Client: The target is Tail fiber protein from Panagrellus redivivus, and the binder is an 80-residue minibinder.

Target sequence: MLYRSVIFSLLFTACIAEEYCPDRWVLGRYPYGNFCHRTISRYEVSTGEPTYIQADNWCRSQVGGRLASIHSDAENNIYRVNQIVMPSQLKGGAIGLIAEDGQSDTASNTRWLDGTPVTYNKIHVGTATQFNVTLLGYTGQWNTKVPAYNIQLAFRYIHCKMDALIR

Starting binder sequence: MSREELLREFIEEIKEDVEKDIEYLKKKGKKSEAREFVEDEYEFYKEEVKVLAEDNEELMQELKDVFIEAMDYADKVIKE

Backbone model:
């Protein structure tokens, strides 16, 4: 009885899963879950100006990622710092927050593309007047006043997020 | 390309984007919102450019001049 109990405990301990990220992705650990973060230049997606939808599609092609949802200062800073280290383009980066046409761009009237709740925001104060997409700026604030039709000039970086992998 | 040249290119791209956005507001029947939109964009980009421009007051004035022009454009569109 004791021998089987000790062996069971050791085997149970050895089954603890390890979370990891693919090469070029950064593992982030949070009370709300563990994720992999990556920022790329728009030029990795297209030879021209990628659309917001093409940016999200690129993230999806990467093992099921999406344009990033951001739920803490720690997550926001990972993406903000990535923009600073790529200085060839200065327009900030796409994240997965959208506002519908004619809606206020508060937490209650925006949504993450990945469907997670909007509980943390750095929205720069203003009124959404049209269907808007969101750029993460170099200060860490979010510009939600970027009309979706103006995606050719809206951003230089693409911020992706995926669930951490388990091995 | 120098940091100043990159920032001036950025400022011109902002100008083009803001003018296109004003035209979009007009197309959506929301031209009365154009002034507030320009004010909001200036407050956002003022902080962004300030971080990147360090203490270059000439670049900050160039940004301000672009937004003065954008406000004039908004007023023109509102009056149409």
């Amino acid at each position: 009885m004791l021998y089987r109990s000790v062996i069971f405990s050791l085997l149970f301990t050895a089954c603890i899963a390890e979370e990891y990220c693919p090469d070029r992705w950064v593992l982030g650990r949070y009370p709300y879950g563990n994720f992999c973060h990556r920022t790329i230049s728009r030029y990795e997606v297209s030879t021209g100006e990628p659309t917001y939808i093409q940016a999200d599609n690129w993230c999806r092609s990467q093992v099921g990622g999406r344009l990033a949802s951001i739920h803490s200062d720690a997550e926001n800073n990972i993406y903000r710092v990535n923009q600073i280290v790529m200085p060839s383009q200065l327009k900030g980066g796409a994240i997965g927050l959208i506002a519908e046409d004619g809606q206020s761009d508060t937490a209650s009237n925006t949504r993450w593309l990945d469907g997670t709740p909007v509980t943390y925001n750095k929205i720069h104060v203003g009124t959404a007047t049209q269907f808007n997409v969101t750029l993460l700026g170099y200060t860490g604030q979010w510009n939600t006043k970027v009309p979706a039709y103006n995606i050719q000039l809206a951003f230089r970086y693409i911020h992706c997020k995926m669930d951490a992998l388990i091995r | 390309m120098s940091r100043e040249e990159l920032l001036r290119e950025f400022i011109e791209e902002i100008k083009e984007d803001v003018e296109k956005d004003i035209e979009y507001l007009k197309k959506k029947g929301k031209k009365s919102e154009a002034r507030e939109f320009v004010e909001d964009e200036y407050e956002f980009y003022k902080e962004e450019v300030k971080v990147l421009a360090e203490d270059n007051e000439e670049l900050m004035q160039e940004l301000k001049d672009v937004f003065i022009e954008a406000m004039d454009y908004a007023d023109k569109v509102i009056k149409e």

Everything said here about structure or binding is computed: a structure prediction model's interface score, not a laboratory assay, settles each outcome. The first candidate is D21L/E48L, with D21 on the binder's helix 1 and E48 on its helix 2. What happens?

Consultant: Predicted binding is much weaker, so the starting sequence remains the working design. There, D21 hydrogen-bonds to the target's Y149. E48 lies against the target's G137 and Y138, and its side chain hydrogen-bonds to T139 and to the backbone of Y138 and T139. Leucine can make none of those hydrogen bonds, which probably hurts, though the pair can't be separated. The model finds no reliable placement for this candidate, so its new contacts can't be read.

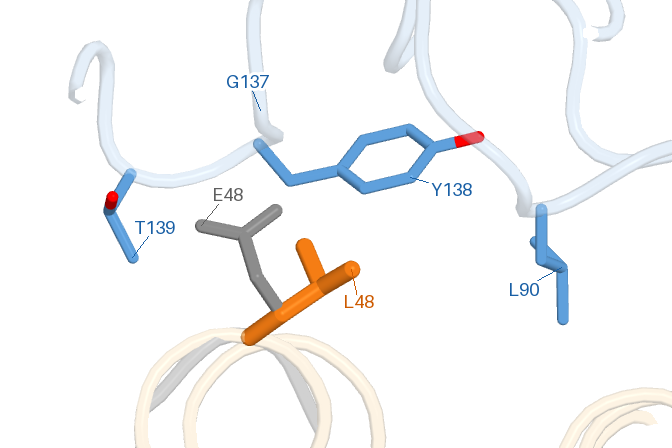
E48L laid onto the earlier design's pose, with the old side chain in gray, the new one in orange and the target's L90, G137, Y138 and T139 in blue. The close-ups each come from a single predicted structure, whose polar contacts are dashed; the description keeps to bonds found in a majority of the models.

Client: Now E41D/E48Y, both on helix 2. One shortens an acid, the other swaps an acid for an aromatic.

Consultant: Much weaker predicted binding again, and the working design stays put. E41 hydrogen-bonds to the target's N143, while E48 has the contacts just described. Tyrosine is polar at its tip but carries no negative charge, which may be what E48 supplies. With E41D alongside, that remains a guess, and the model is again unsure where the binder sits.

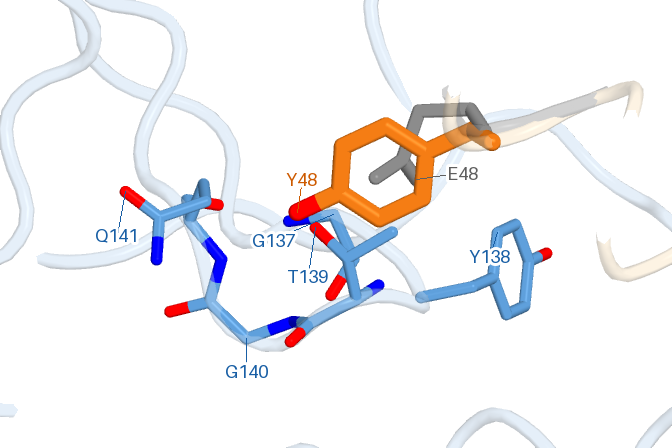
E48Y laid onto the earlier design's pose, beside the target's G137, Y138, T139, G140 and Q141.

Client: What about K20A/E47R? K20 is on helix 1, E47 on helix 2.

Consultant: Weaker, by a plain rather than a large margin, so neither mutation is kept. The existing contacts don't explain it: K20 has no lasting contact with the target, and E47 only grazes the target's T139. With no dependable pose for the candidate, the cause stays open.

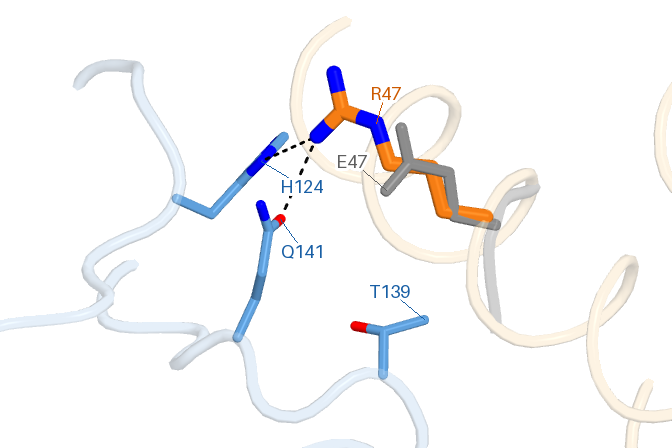
E47R, with the target's H124, T139 and Q141.

Client: Then E48Q by itself. It keeps nearly the same shape and stays polar.

Consultant: Predicted binding is much weaker, and this time a single mutation is responsible. The working design keeps E48. Glutamine can still hydrogen-bond, but it lacks glutamate's negative charge, so the charge itself seems to matter beside the target's Y138 and T139. How glutamine would sit there is unclear, as the prediction doesn't settle.

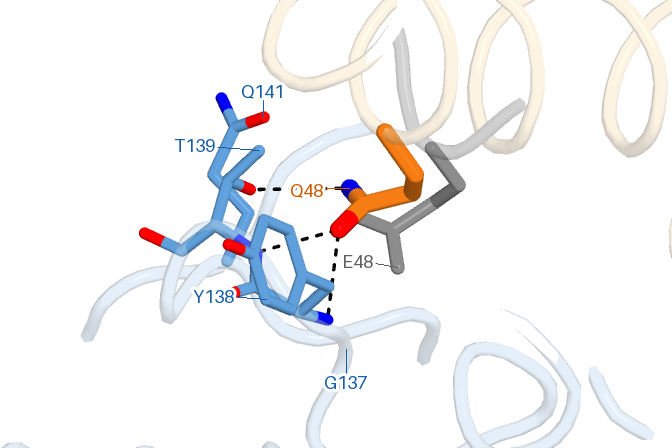
E48Q, with the target's G137, Y138, T139 and Q141.

Client: Consider F37Y/V51F, also on helix 2.

Consultant: Stronger predicted binding, so both mutations enter the working design. V51 merely brushes the target's T139, whereas F51 rests against I84, Y138 and T139. Position 37 goes from no steady contact to a light touch on the target's K145. The larger aromatic at 51 probably helps by covering more of the target, although the two changes aren't tested apart. The gain comes despite E13, on helix 1, losing its salt bridge with the target's K91.

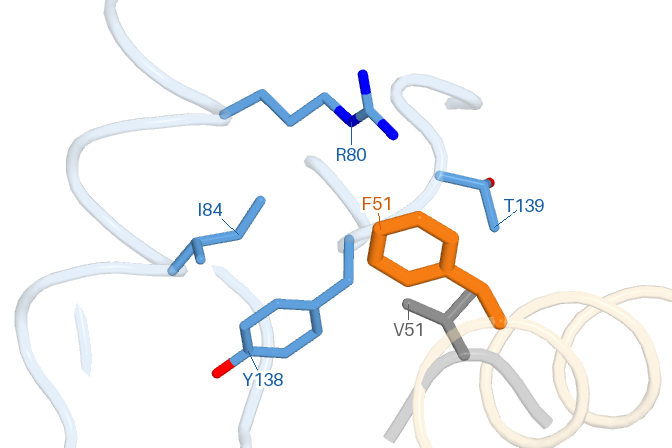
V51F, with the target's R80, I84, Y138 and T139.

Client: With F51 in place, how does L25A/F51R do?

Consultant: Far worse: predicted binding is much weaker, and F51 stays. L25, on helix 1, has no steady target contact in the working design, while F51 covers the target's I84, Y138 and T139. Arginine puts a positive charge where a nonpolar ring was, a likely poor match for I84. The share owed to L25A is unknown, and no trustworthy pose emerges.

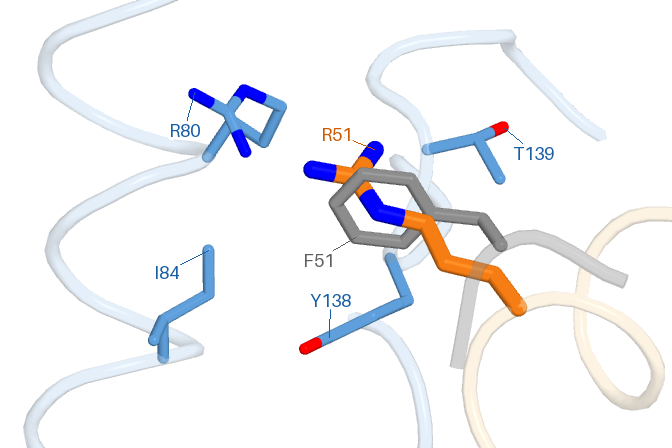
F51R, with the target's R80, I84, Y138 and T139.

Client: L6Y/E48L, then. L6 is near the start of helix 1.

Consultant: Much weaker in the predictions, leaving the working design unchanged. L6 sits against the target's L90, and E48 still has its hydrogen bonds to Y138 and T139. Leucine at 48 gives up both charge and hydrogen bonding, a plausible cost, but L6Y may contribute too. The candidate's own contacts can't be trusted.

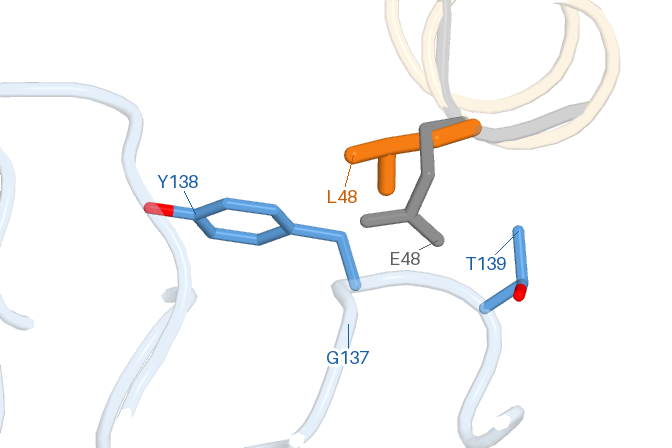
E48L laid onto the earlier design's pose, with the target's G137, Y138 and T139.

Client: Does F51M/L52H fare differently? These are neighbors on helix 2.

Consultant: No, predicted binding is much weaker, and both original residues are retained. F51 covers the target's I84, Y138 and T139, and L52 packs against Y138. Methionine is nonpolar but not aromatic, and histidine is more polar than leucine, so the pair probably loses nonpolar contact. Which mutation costs more can't be told, and the model offers no firm pose.

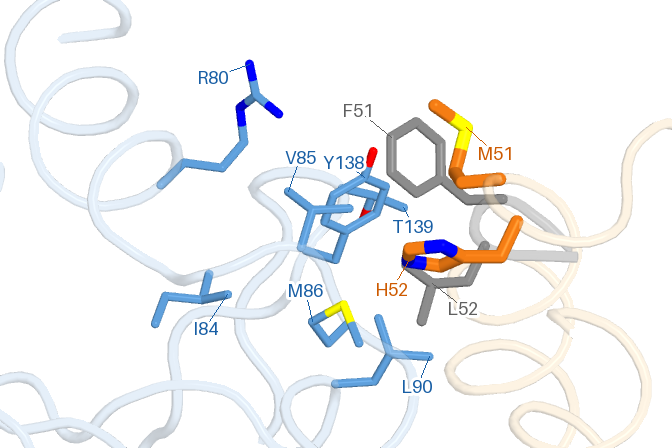
F51M and L52H, with the target's R80, I84, V85, M86, L90, Y138 and T139.

Client: And E41L/E48R?

Consultant: Another large loss in predicted binding, so neither is adopted. E41 hydrogen-bonds to the target's N143, which leucine's side chain cannot do. At 48, arginine reverses the charge where glutamate bonds to Y138 and T139. Either could matter, and the uncertain pose doesn't help choose between them.

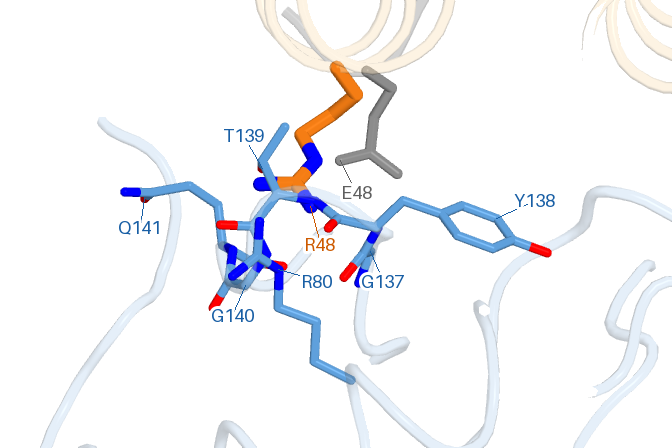
E48R laid onto the earlier design's pose, with the target's R80, G137, Y138, T139, G140 and Q141.

Client: Try E48I alone.

Consultant: Much weaker predicted binding, this time from one mutation, so E48 remains. Isoleucine is nonpolar and can't replace the side-chain hydrogen bonds to the target's T139 and to the backbone of Y138 and T139. That loss is the likely reason, even though the model can't place this candidate confidently.

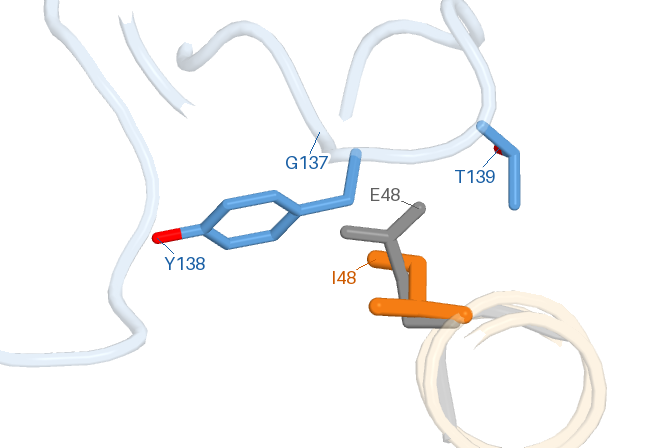
E48I laid onto the earlier design's pose, with the target's G137, Y138 and T139.

Client: Next, Y45W/L52N, both on helix 2.

Consultant: Predicted binding drops by a large margin, and the working design is kept. Y45 makes only slight contact with the target's N143, while L52 packs on Y138. Asparagine is smaller and polar, so it probably covers Y138 less well. Y45W could also play a part, and there is no secure pose to check.

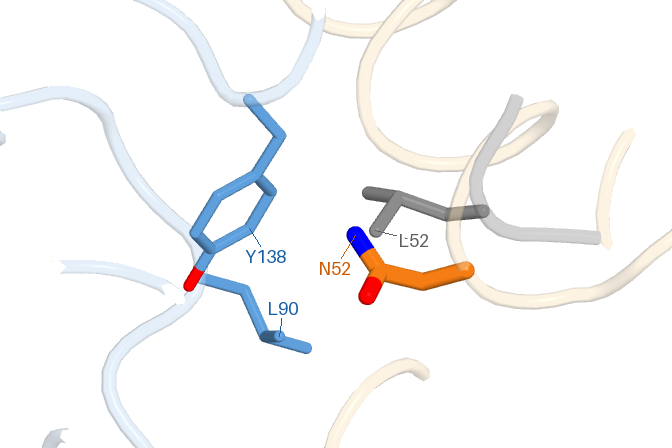
L52N, with the target's L90 and Y138.

Client: What does E41Q do on its own?

Consultant: It makes predicted binding much stronger, and Q41 joins the working design. Yet the listed contact is the same: glutamate and glutamine both hydrogen-bond to the target's N143. Glutamine keeps that bond without a negative charge, which may suit this spot better, but the contacts alone don't account for so large a gain.

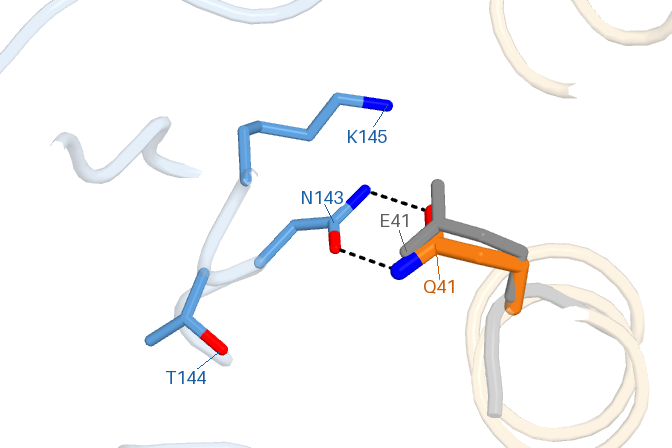
E41Q, with the target's N143, T144 and K145.

Client: Now K28Q/F44W: K28 near the end of helix 1, F44 on helix 2.

Consultant: Weaker, so both mutations are dropped. K28 forms a salt bridge with the target's D101, and uncharged Q28 has no steady contact. F44 packs on the target's H124, Q141 and N143; W44 keeps H124 and N143 but trades Q141 for G137. Losing the charge pair is a plausible cost, though the tryptophan may share the blame.

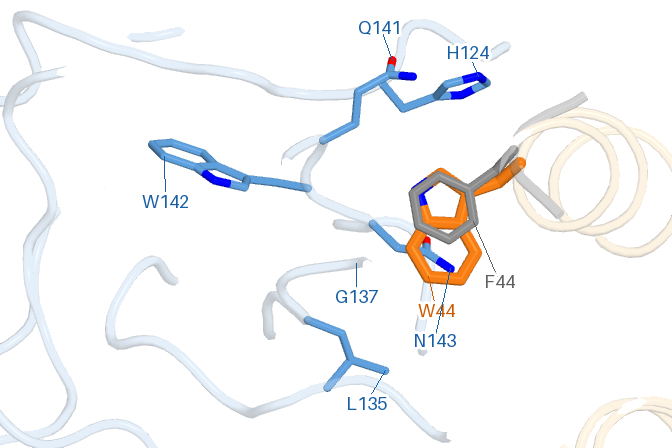
F44W, with the target's H124, L135, G137, Q141, W142 and N143.

Client: How about D21S/E36A, which removes an acid from each helix?

Consultant: Stronger predicted binding, and both changes are carried forward. In the working design D21 lies against the target's P147; S21 moves to F131. Position 36 touches A128 before and after. Y24, on helix 1, also gains packing on F131, while D40, on helix 2, now sits near the target's D105, a like charge. Two fewer negative charges may help, but the credit can't be divided.

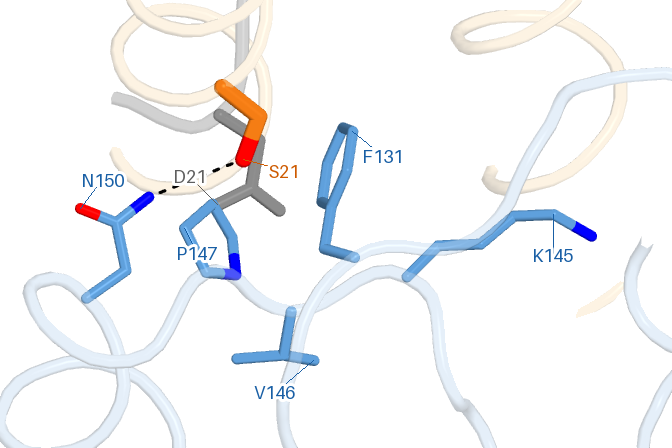
D21S, with the target's F131, K145, V146, P147 and N150.

Client: Then Y24D/F44H, replacing two aromatics.

Consultant: Much weaker, and Y24 and F44 stay. Y24 hydrogen-bonds to the target's D101 and packs on D101, F131, P147 and Y149; D24 has no steady contact. H44 keeps N143 but loses H124 and Q141. S21's packing on F131 and E33's hydrogen bond to T129 go as well. Lost aromatic surface probably matters, along with a new negative charge near D101.

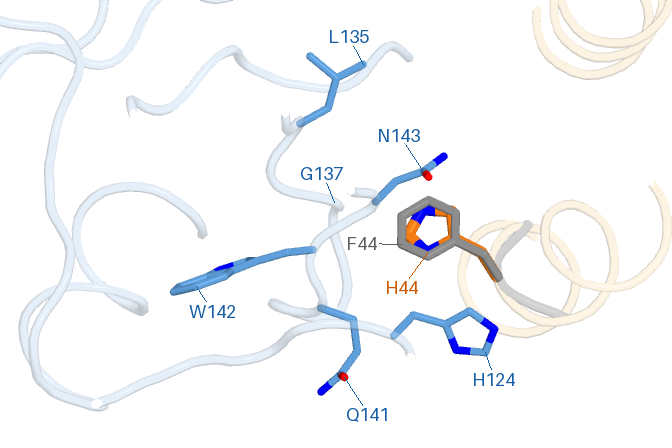
F44H, with the target's H124, L135, G137, Q141, W142 and N143.

Client: And L7I/D40Q, one on each helix?

Consultant: Predicted binding is weaker, so the working design is unchanged. L7 packs on the target's L90, but I7 hardly reaches it. D40 pairs its charge with K145, and its side chain hydrogen-bonds to the backbone of T127 and A128; Q40 only skims V125, G126 and T127. Losing the charge pair likely hurts, even with D105 nearby. New contacts from K30, F44 and Y45 don't make up for it.

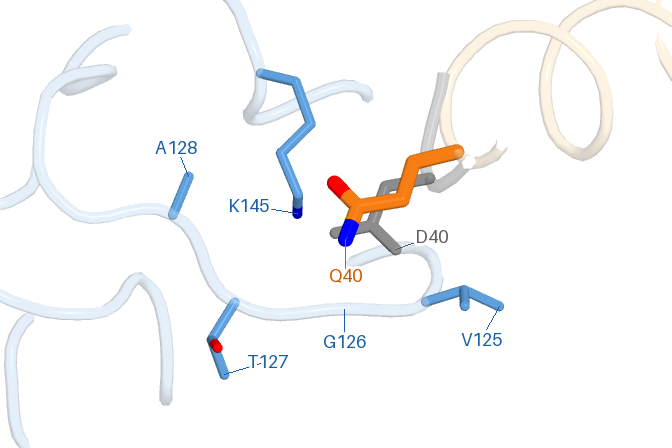
D40Q, with the target's V125, G126, T127, A128 and K145.

Client: What of E13D/A36D?

Consultant: Predicted binding is essentially unchanged, so the working design is not replaced. E13 forms salt bridges with the target's K91 and R156; D13, also acidic but shorter, keeps only K91. D36 still packs on A128 and adds T127. Elsewhere small gains accompany a loss of packing between Y24 and D101, so the changes may roughly cancel.

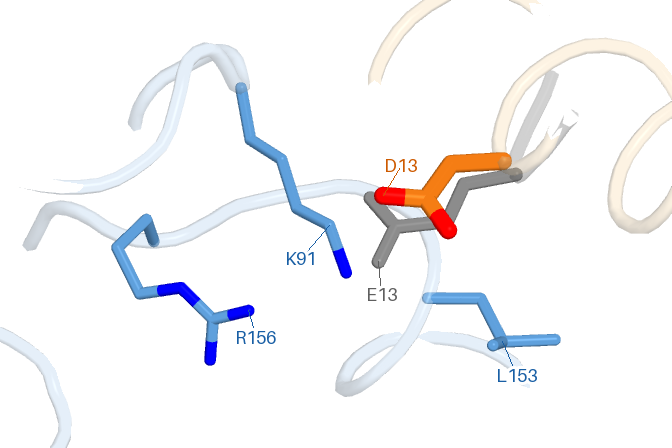
E13D, with the target's K91, L153 and R156.

Client: Which design is best overall?

Consultant: The working design with D21S, E36A, F37Y, E41Q and V51F. Its predicted binding is much stronger than the starting design's, and the model is confident of its interface.

Best design sequence: MSREELLREFIEEIKEDVEKSIEYLKKKGKKSEARAYVEDQYEFYKEEVKFLAEDNEELMQELKDVFIEAMDYADKVIKE

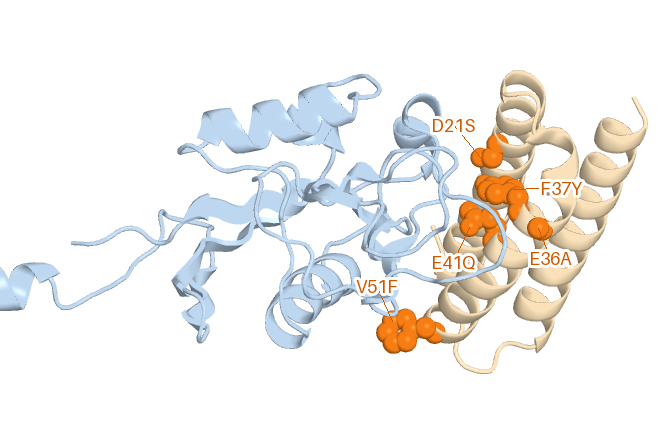
The whole final complex, with the target in pale blue, the binder in pale orange and the side chains that differ from the start as orange spheres.

Client: So what does this target want from a binder?

Consultant: The predictions favor glutamate at 48 most clearly: leucine, tyrosine, glutamine, arginine and isoleucine all do much worse, and glutamine and isoleucine fail alone. Beside it, they favor phenylalanine at 51 and leucine at 52 against the target's I84 and Y138; polar replacements are best avoided, though those tests were all paired.

At 41, glutamine is the clear choice over glutamate. Aspartate and leucine there were tried only alongside changes to E48, so they remain unresolved.

Aromatics at 24 and 44 look worth keeping, for F131 and H124 among others, but tryptophan at 44 brings no evident benefit. An acid at 40 suits K145, and one at 13 suits K91, where aspartate appears tolerable. Leucines at 6 and 7 cover L90, with only paired evidence behind them. Serine at 21 and alanine at 36 are favored as a pair. The broader caution is to avoid treating all acids alike: the predictions reward keeping E48 and replacing E41.